Student: A tyrosine stands out on a loop of ribokinase, at a site flanked by a proline, a leucine and several glutamates. A 63-residue helical minibinder is modelled against it.

The target is: MGKIIVIGSASIDLVVKTDILPEAGETVMGTSFFTNPGGKGANQAVAAARLSNEVYMIGAVGDDAYGKQILENLKDNHVDTTYMDIIDNEKSGTAHITLFEDDNRIIVVPAANNYITPDIVLPKLENFGEDDIILLQHEILEATVQSVVTYAAKHGIKVILNPAPYRELDKEVIEKVTWITPNESESELLFDHQVEQALKAYPRKLIITQGAKGALFYSDTQQLIEGYKKEVIDTTGAGDTFNGALAVALIENKSLEDAVNFANLAGSFSVTGLGAQGAMPYRKDLE

The starting binder is: NRKLYREARRVFRRLLRKYKEVAEDEGEYERFARFMREAFNSYAYWGDYEGLIKHLRRKIERL

In silico complex, binder last:
């Protein structure tokens, strides 16, 4: 059975709750502070590793305390960190989140994640082959995503691209990946609002997630694979859980229909707890 | 990028105001607002405020 290689970002979310949002030059007291592990790459690696045995991550952290914390969390969740880099004299990625009323404000500092370059990543891919699946997101350099996709196509390695957050993609990249998993907003942007045409143009490759409604793709007809209802506590990380679980189902040679159903189920469990990783299911939770 | 960011915010607020006038109910408005906020944040993540402004203006024109 093949390996899953997640190539992507890792970070720490620094969360401050406050009842008063300060203006310039002001100091206010917050009500609480906590940290969560973050980054779409790390989240998807953890999601996959809770459901499968052979999950690797390629990524980068700083040589700081957060870098150690990120690596420990990955290892504790059975992600193989052999190909993670520690970048000397650099900080780990962070997201600075202020929670105020019904809103949040986020400042992202990619830091060490900017060192996930083609030169660092491509040599590591020599350790993987046709039985394996690469899982990518859009929180690393565009050049790295393009280089990985080109390499994978040349060597027959299957690729899931989660194009989140949105950025413009060359049509060639879409043609070279095996599966692409935008949400509704990302699909509208990627395909210039011609989403139904795109589904027909990319049958059994374009998979559009629709939150609790499930996910859809085109085969002979447009097929909606319905989601699962759960009591929602926090939807953060549901998309990452979907993609990690999708990779697991596909490496197990499930049909696309069954793989998307499995990913829907896993995603539904993830929303029953706080934080992106907190309620990510283990396989026993799904059985 | 500060000037473009401020312009994008102004156009975003205008879009939401105009959509509120045509939305069938509060639920439809809230889903649209969430959808557009996700788009805003994706463009902002990559610093593409020119693309964001163009996208938001197209949405206003199609109302």
């Amino acid at each position: 059975m093949g390996k899953i290689i997640v190539i992507g970002s890792a970070s720490i979310d620094l969360v401050v709750k406050t009842d008063i949002l300060p203006e310039a030059g002001e100091t206010v007291m917050g009500t609480s502070f906590f940290t969560n592990p973050g980054g779409k790459g790390a989240n998807q690696a953890v999601a996959a590793a809770r459901l499968s045995n052979e999950v690797y991550m390629i990524g980068a952290v700083g040589d700081d305390a957060y870098g150690k914390q990120i690596l420990e969390n990955l290892k504790d969740n059975h992600v193989d960190t052999t190909y993670m880099d520690i970048i000397d004299n650099e900080k780990s990625g962070t997201a600075h989140i202020t929670l105020f009323e019904d809103d949040n404000r986020i400042i992202v500092v990619p830091a060490a994640n900017n060192y996930i370059t083609p030169d660092i990543v491509l040599p590591k891919l020599e350790n993987f082959g046709e039985d394996d699946i690469i899982l990518l997101q859009h929180e690393i350099l565009e050049a790295t995503v393009q280089s990985v996709v080109t390499y994978a196509a040349k060597h027959g390695i299957k690729v899931i691209l989660n194009p989140a957050p949105y950025r413009e993609l060359d049509k060639e990249v879409i043609e070279k990946v095996t599966w692409i998993t935008p949400n509704e907003s990302e699909s509208e942007l990627l395909f210039d609002h011609q989403v139904e045409q795109a589904l027909k143009a990319y049958p059994r490759k374009l998979i559009i997630t629709q939150g609790a409604k499930g996910a859809l793709f085109y085969s002979d007809t447009q097929q909606l694979i319905e989601g699962y209802k759960k009591e929602v506590i926090d939807t953060t990380g549901a998309g990452d859980t979907f993609n990690g679980a999708l990779a697991v189902a596909l490496i197990e040679n499930k049909s696309l229909e069954d793989a998307v159903n499995f990913a829907n189920l896993a995603g539904s469990f993830s929303v029953t707890g706080l934080g992106a990783q907190g309620a990510m299911p283990y396989r026993k939770d799904l059985e | 990028n500060r000037k473009l960011y401020r312009e994008a915010r102004r156009v975003f607020r205008r879009l939401l105001r105009k959509y509120k006038e045509v939305a069938e109910d509060e639920g439809e408005y809230e889903r649209f607002a969430r959808f557009m906020r996700e788009a805003f944040n994706s463009y902002a993540y990559w610093g593409d405020y020119e693309g964001l402004i163009k996208h938001l203006r197209r949405k206003i024109e199609r109302l």

How should I read the results?

Tutor: All structures and outcomes here are computed, and none is measured. Your tyrosine is Y166. Residues numbered above 100 are the target's, and the rest are the binder's. Each mutant is built on the running best and compared with it.

Student: R58, on the binder's third helix, forms a salt bridge with D192. What does R58L do?

Tutor: It ranks about the same, so we keep the starting design. Leucine makes no lasting contact, which suggests the bridge contributes little.

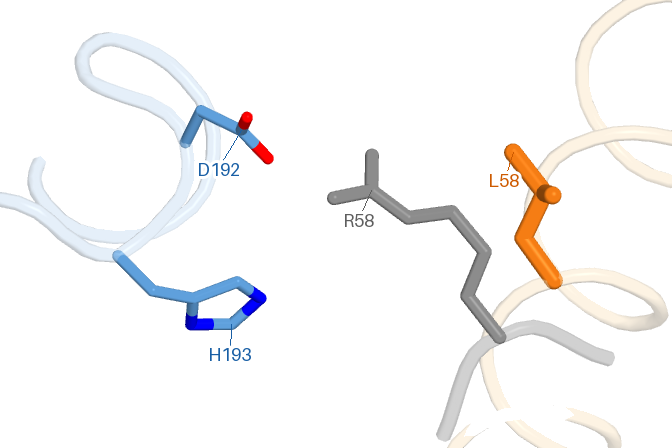
R58L near D192 and H193, with the old side chain gray, the new one orange and target residues blue. Each close-up shows one of several predicted models, with close polar atoms joined by dashes; the discussion ignores those that don't recur across predictions.

Student: On the second helix, A39 just grazes S185 and L189. How about A39F?

Tutor: The mutant is predicted to bind more weakly and is dropped. It has no reliable placement on the target, perhaps because the gap is too narrow for a ring.

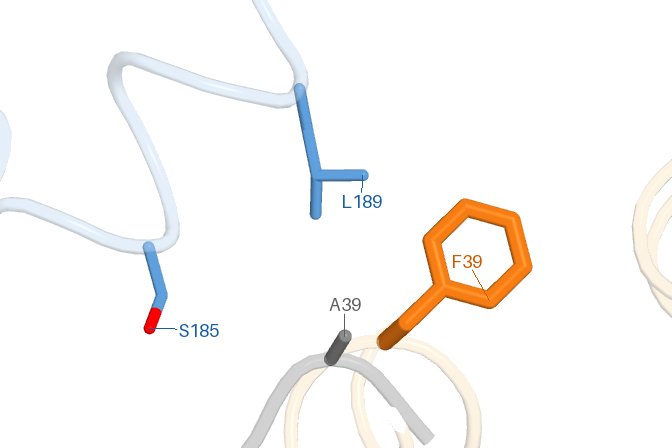
A39F with the target's S185 and L189.

Student: W46, further along that helix, rests against H138, E139 and R167. And W46V?

Tutor: That ranks far worse, so tryptophan stays. No convincing bound arrangement emerges. Valine probably cannot replace the broad surface that the indole ring lays against these loops.

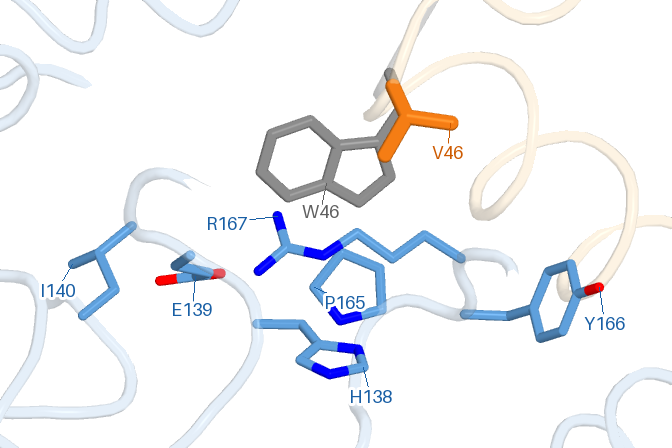
W46V laid onto the earlier design's pose, with H138, E139 and R167 among the target residues shown.

Student: K59, on the third helix, only brushes H193. What happens with K59A?

Tutor: The ranking hardly moves, and the mutation is set aside. Alanine has no steady partner, while F35 gains contact with H193 and R58 loses its bridge to D192. This edge seems to rearrange at little cost.

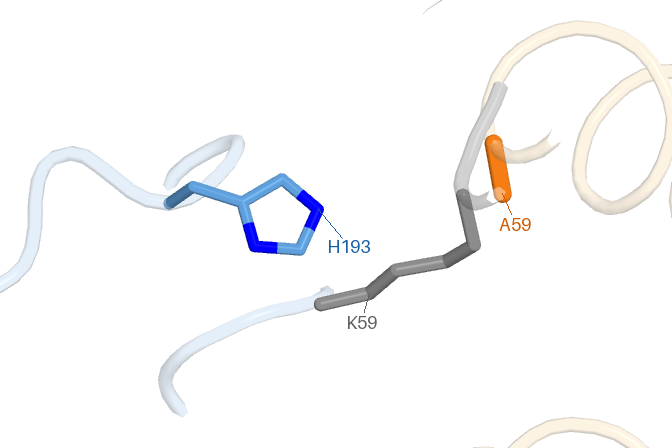
K59A beside the target's H193.

Student: Y43, on the second helix, lies against Y166 and L189. Does Y43F change anything?

Tutor: Predicted binding is essentially unchanged, and we keep tyrosine. Phenylalanine touches the same residues, so the ring likely matters more than the hydroxyl.

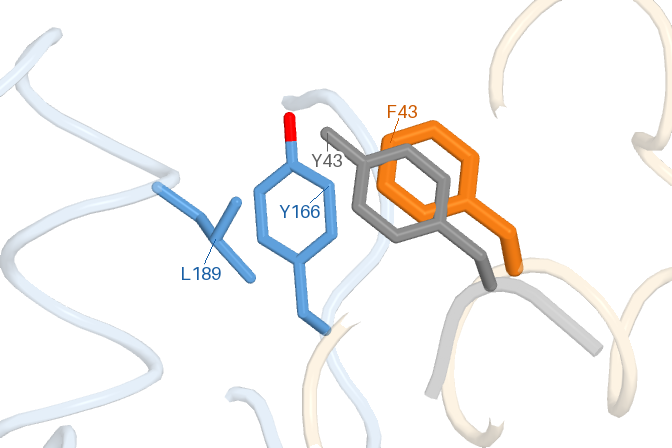
Y43F with the target's Y166 and L189.

Student: F35, earlier in that helix, leans on S185 and E188. What about F35I?

Tutor: It is predicted to bind more tightly and becomes the running best. Isoleucine keeps those contacts and adds L189. Elsewhere, K59 takes over from R58 in pairing with D192, and H55 leaves L189. A compact, branched side chain may sit better against this target helix, though the other shifts could contribute.

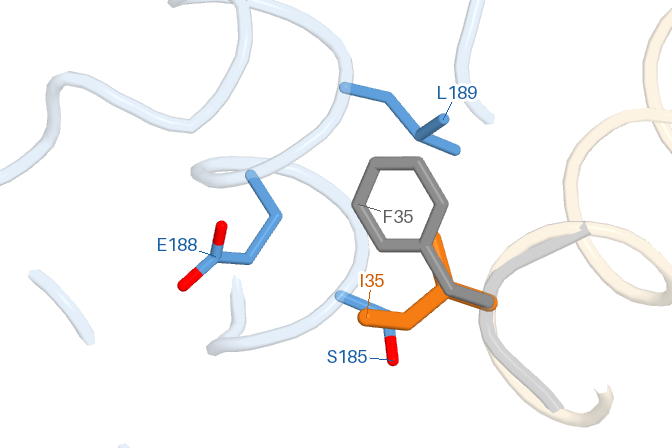
F35I with S185, E188 and L189, the old binder laid onto the new pose.

Student: Y45, on the second helix, now covers V108, E139 and P165. How does Y45M fare?

Tutor: It ranks about level and is not adopted. Methionine retains only P165, while H55 gains contact with Y166. The aromatic ring appears dispensable here.

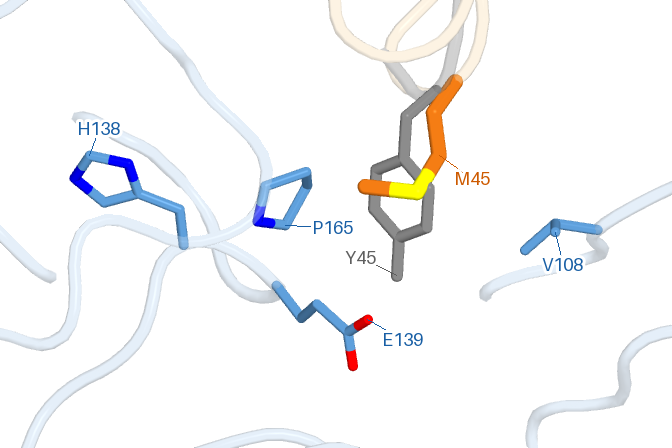
Y45M with V108, H138, E139 and P165.

Student: S42, midway along that helix, nestles against Y166 and hydrogen-bonds to its backbone. What comes of S42V?

Tutor: Predicted binding is much weaker, so serine stays. The mutant finds no dependable pose. Valine removes the hydroxyl and adds bulk, and this mutant alone cannot tell us which matters.

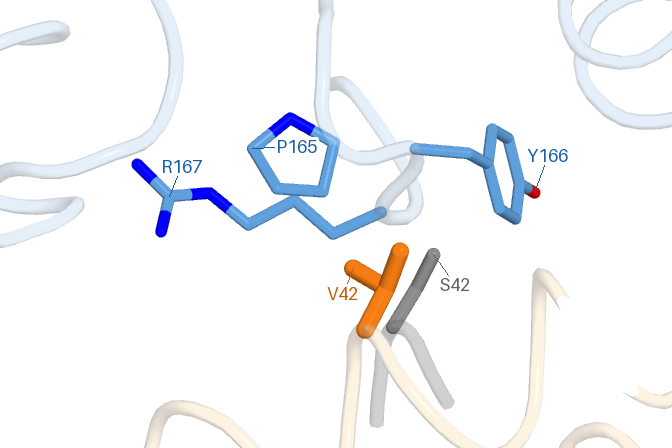
S42V with P165, Y166 and R167.

Student: K59 now has a salt bridge to D192 and a hydrogen bond to H193. What does K59G do?

Tutor: There is little difference in rank, and lysine remains. Glycine gives up both interactions, while E38 settles against S185. These polar links may be worth little because water competes for the same groups.

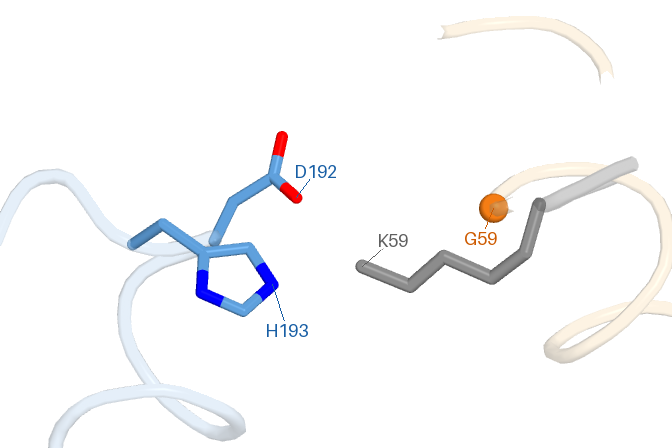
K59G near D192 and H193.

Student: I35 contacts S185, E188 and L189. What about its isomer, through I35L?

Tutor: That ranks worse, so isoleucine is retained. Leucine holds only S185, and K59 loses its hydrogen bond to H193. Leucine branches one carbon further from the backbone, which probably suits this surface less well.

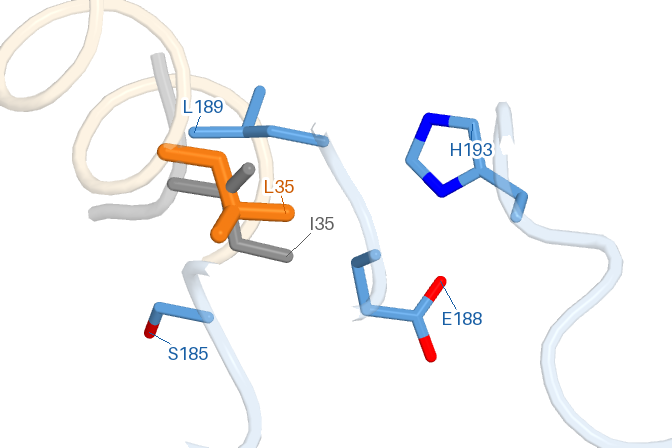
I35L with S185, E188, L189 and H193.

Student: E38, on the second helix, hydrogen-bonds to S185 but lies near the negative charge of E186. And E38A?

Tutor: It comes out about even and is not kept. Alanine only skims S185 and L189. Relief from repulsion may be offset by the lost hydrogen bond.

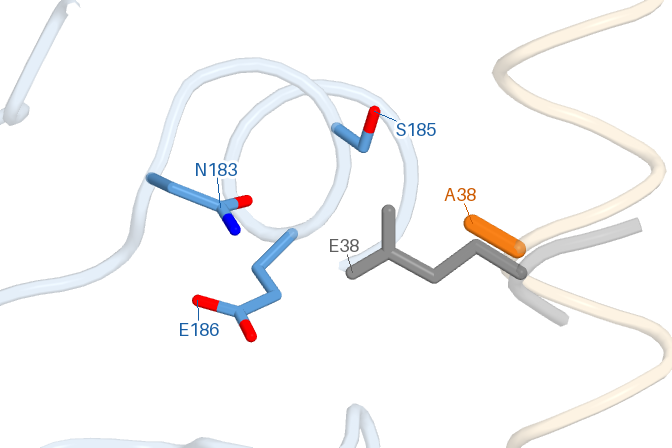
E38A with N183, S185 and E186.

Student: Back at I35, against S185, E188 and L189, how does I35V do?

Tutor: Predicted binding is about the same, and we stay with isoleucine. Valine loses E188 but keeps S185 and L189. Both residues branch at the beta carbon and reach L189, unlike phenylalanine and leucine, so that shape may be what counts.

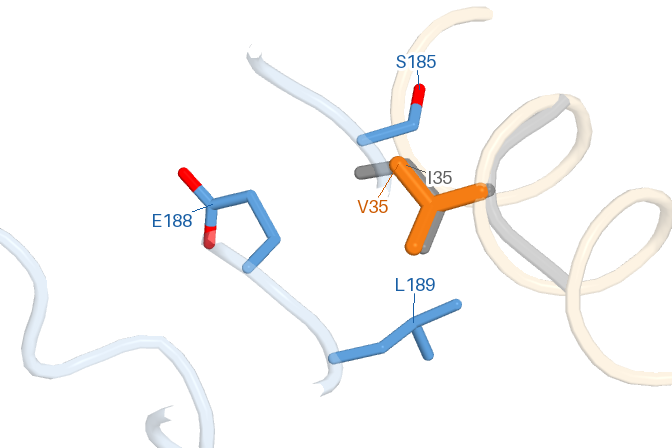
I35V with S185, E188 and L189.

Student: S42 still has its hydrogen bond to the Y166 backbone. What happens with S42T?

Tutor: The mutant ranks far worse and is discarded. Like the valine version, it cannot be placed with confidence. Threonine still offers a hydroxyl, so crowding from the extra branch is the likelier explanation for both.

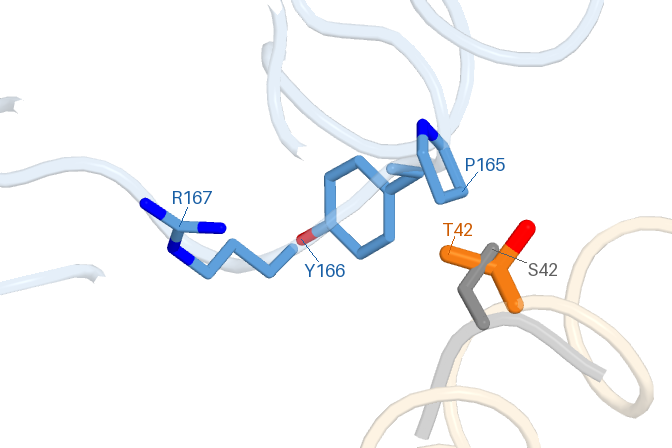
S42T with P165, Y166 and R167.

Student: E38 remains bonded to S185 and close to E186. What about E38T?

Tutor: This is predicted to bind more tightly, and it joins F35I in the running best. Threonine fits against S185 and L189. Alanine also removes the charge yet brings no gain, so the added packing probably matters.

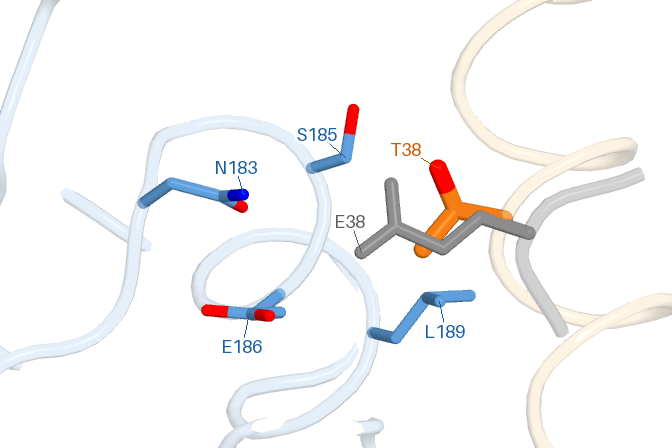
E38T with N183, S185, E186 and L189.

Student: S42 now presses on P165 as well as Y166, with its backbone hydrogen bond intact. What does S42G do?

Tutor: It ranks far better and is carried forward. Glycine loses the hydrogen bond and only lightly touches P165 and Y166. The contacts alone do not explain the gain, but having no side chain may let the helix settle closer to the loop. That would also fit the valine and threonine results.

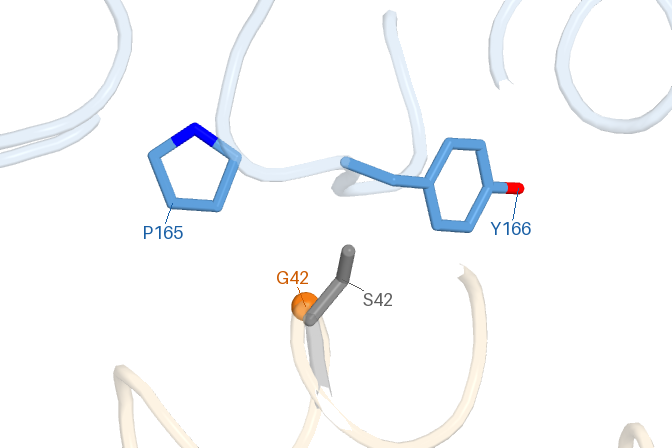
S42G with the target's P165 and Y166.

Student: Which design is best overall?

Tutor: F35I+E38T+S42G, which ranks far better than the start and has a confidently predicted interface.

Its sequence is: NRKLYREARRVFRRLLRKYKEVAEDEGEYERFARIMRTAFNGYAYWGDYEGLIKHLRRKIERL

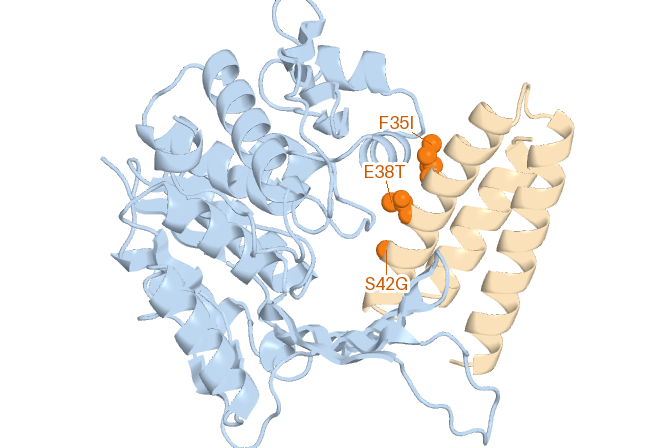
The final complex, with the target pale blue, the binder pale orange and side chains that differ from the start as orange spheres.

Student: So what does this target want from a binder?

Tutor: The predictions favor a close fit along the binder's second helix. Position 42, facing P165 and Y166, does best with glycine. They favor keeping tryptophan at 46, where it finally lies against E139, I140 and L141 and hydrogen-bonds to the H138 backbone.

Against S185 and L189, they favor beta-branched side chains: isoleucine or valine at 35 and threonine at 38, with a small alanine at 39. Tyrosine or phenylalanine serves at 43 beside Y166, and tyrosine or methionine at 45 beside P165.

The final model also has salt bridges from R31 to E188 and from K59 and R62 to D192, though removing such bridges at 58 or 59 makes little difference. The predictions argue against valine or threonine at 42, valine at 46, phenylalanine at 39, and leucine or phenylalanine at 35.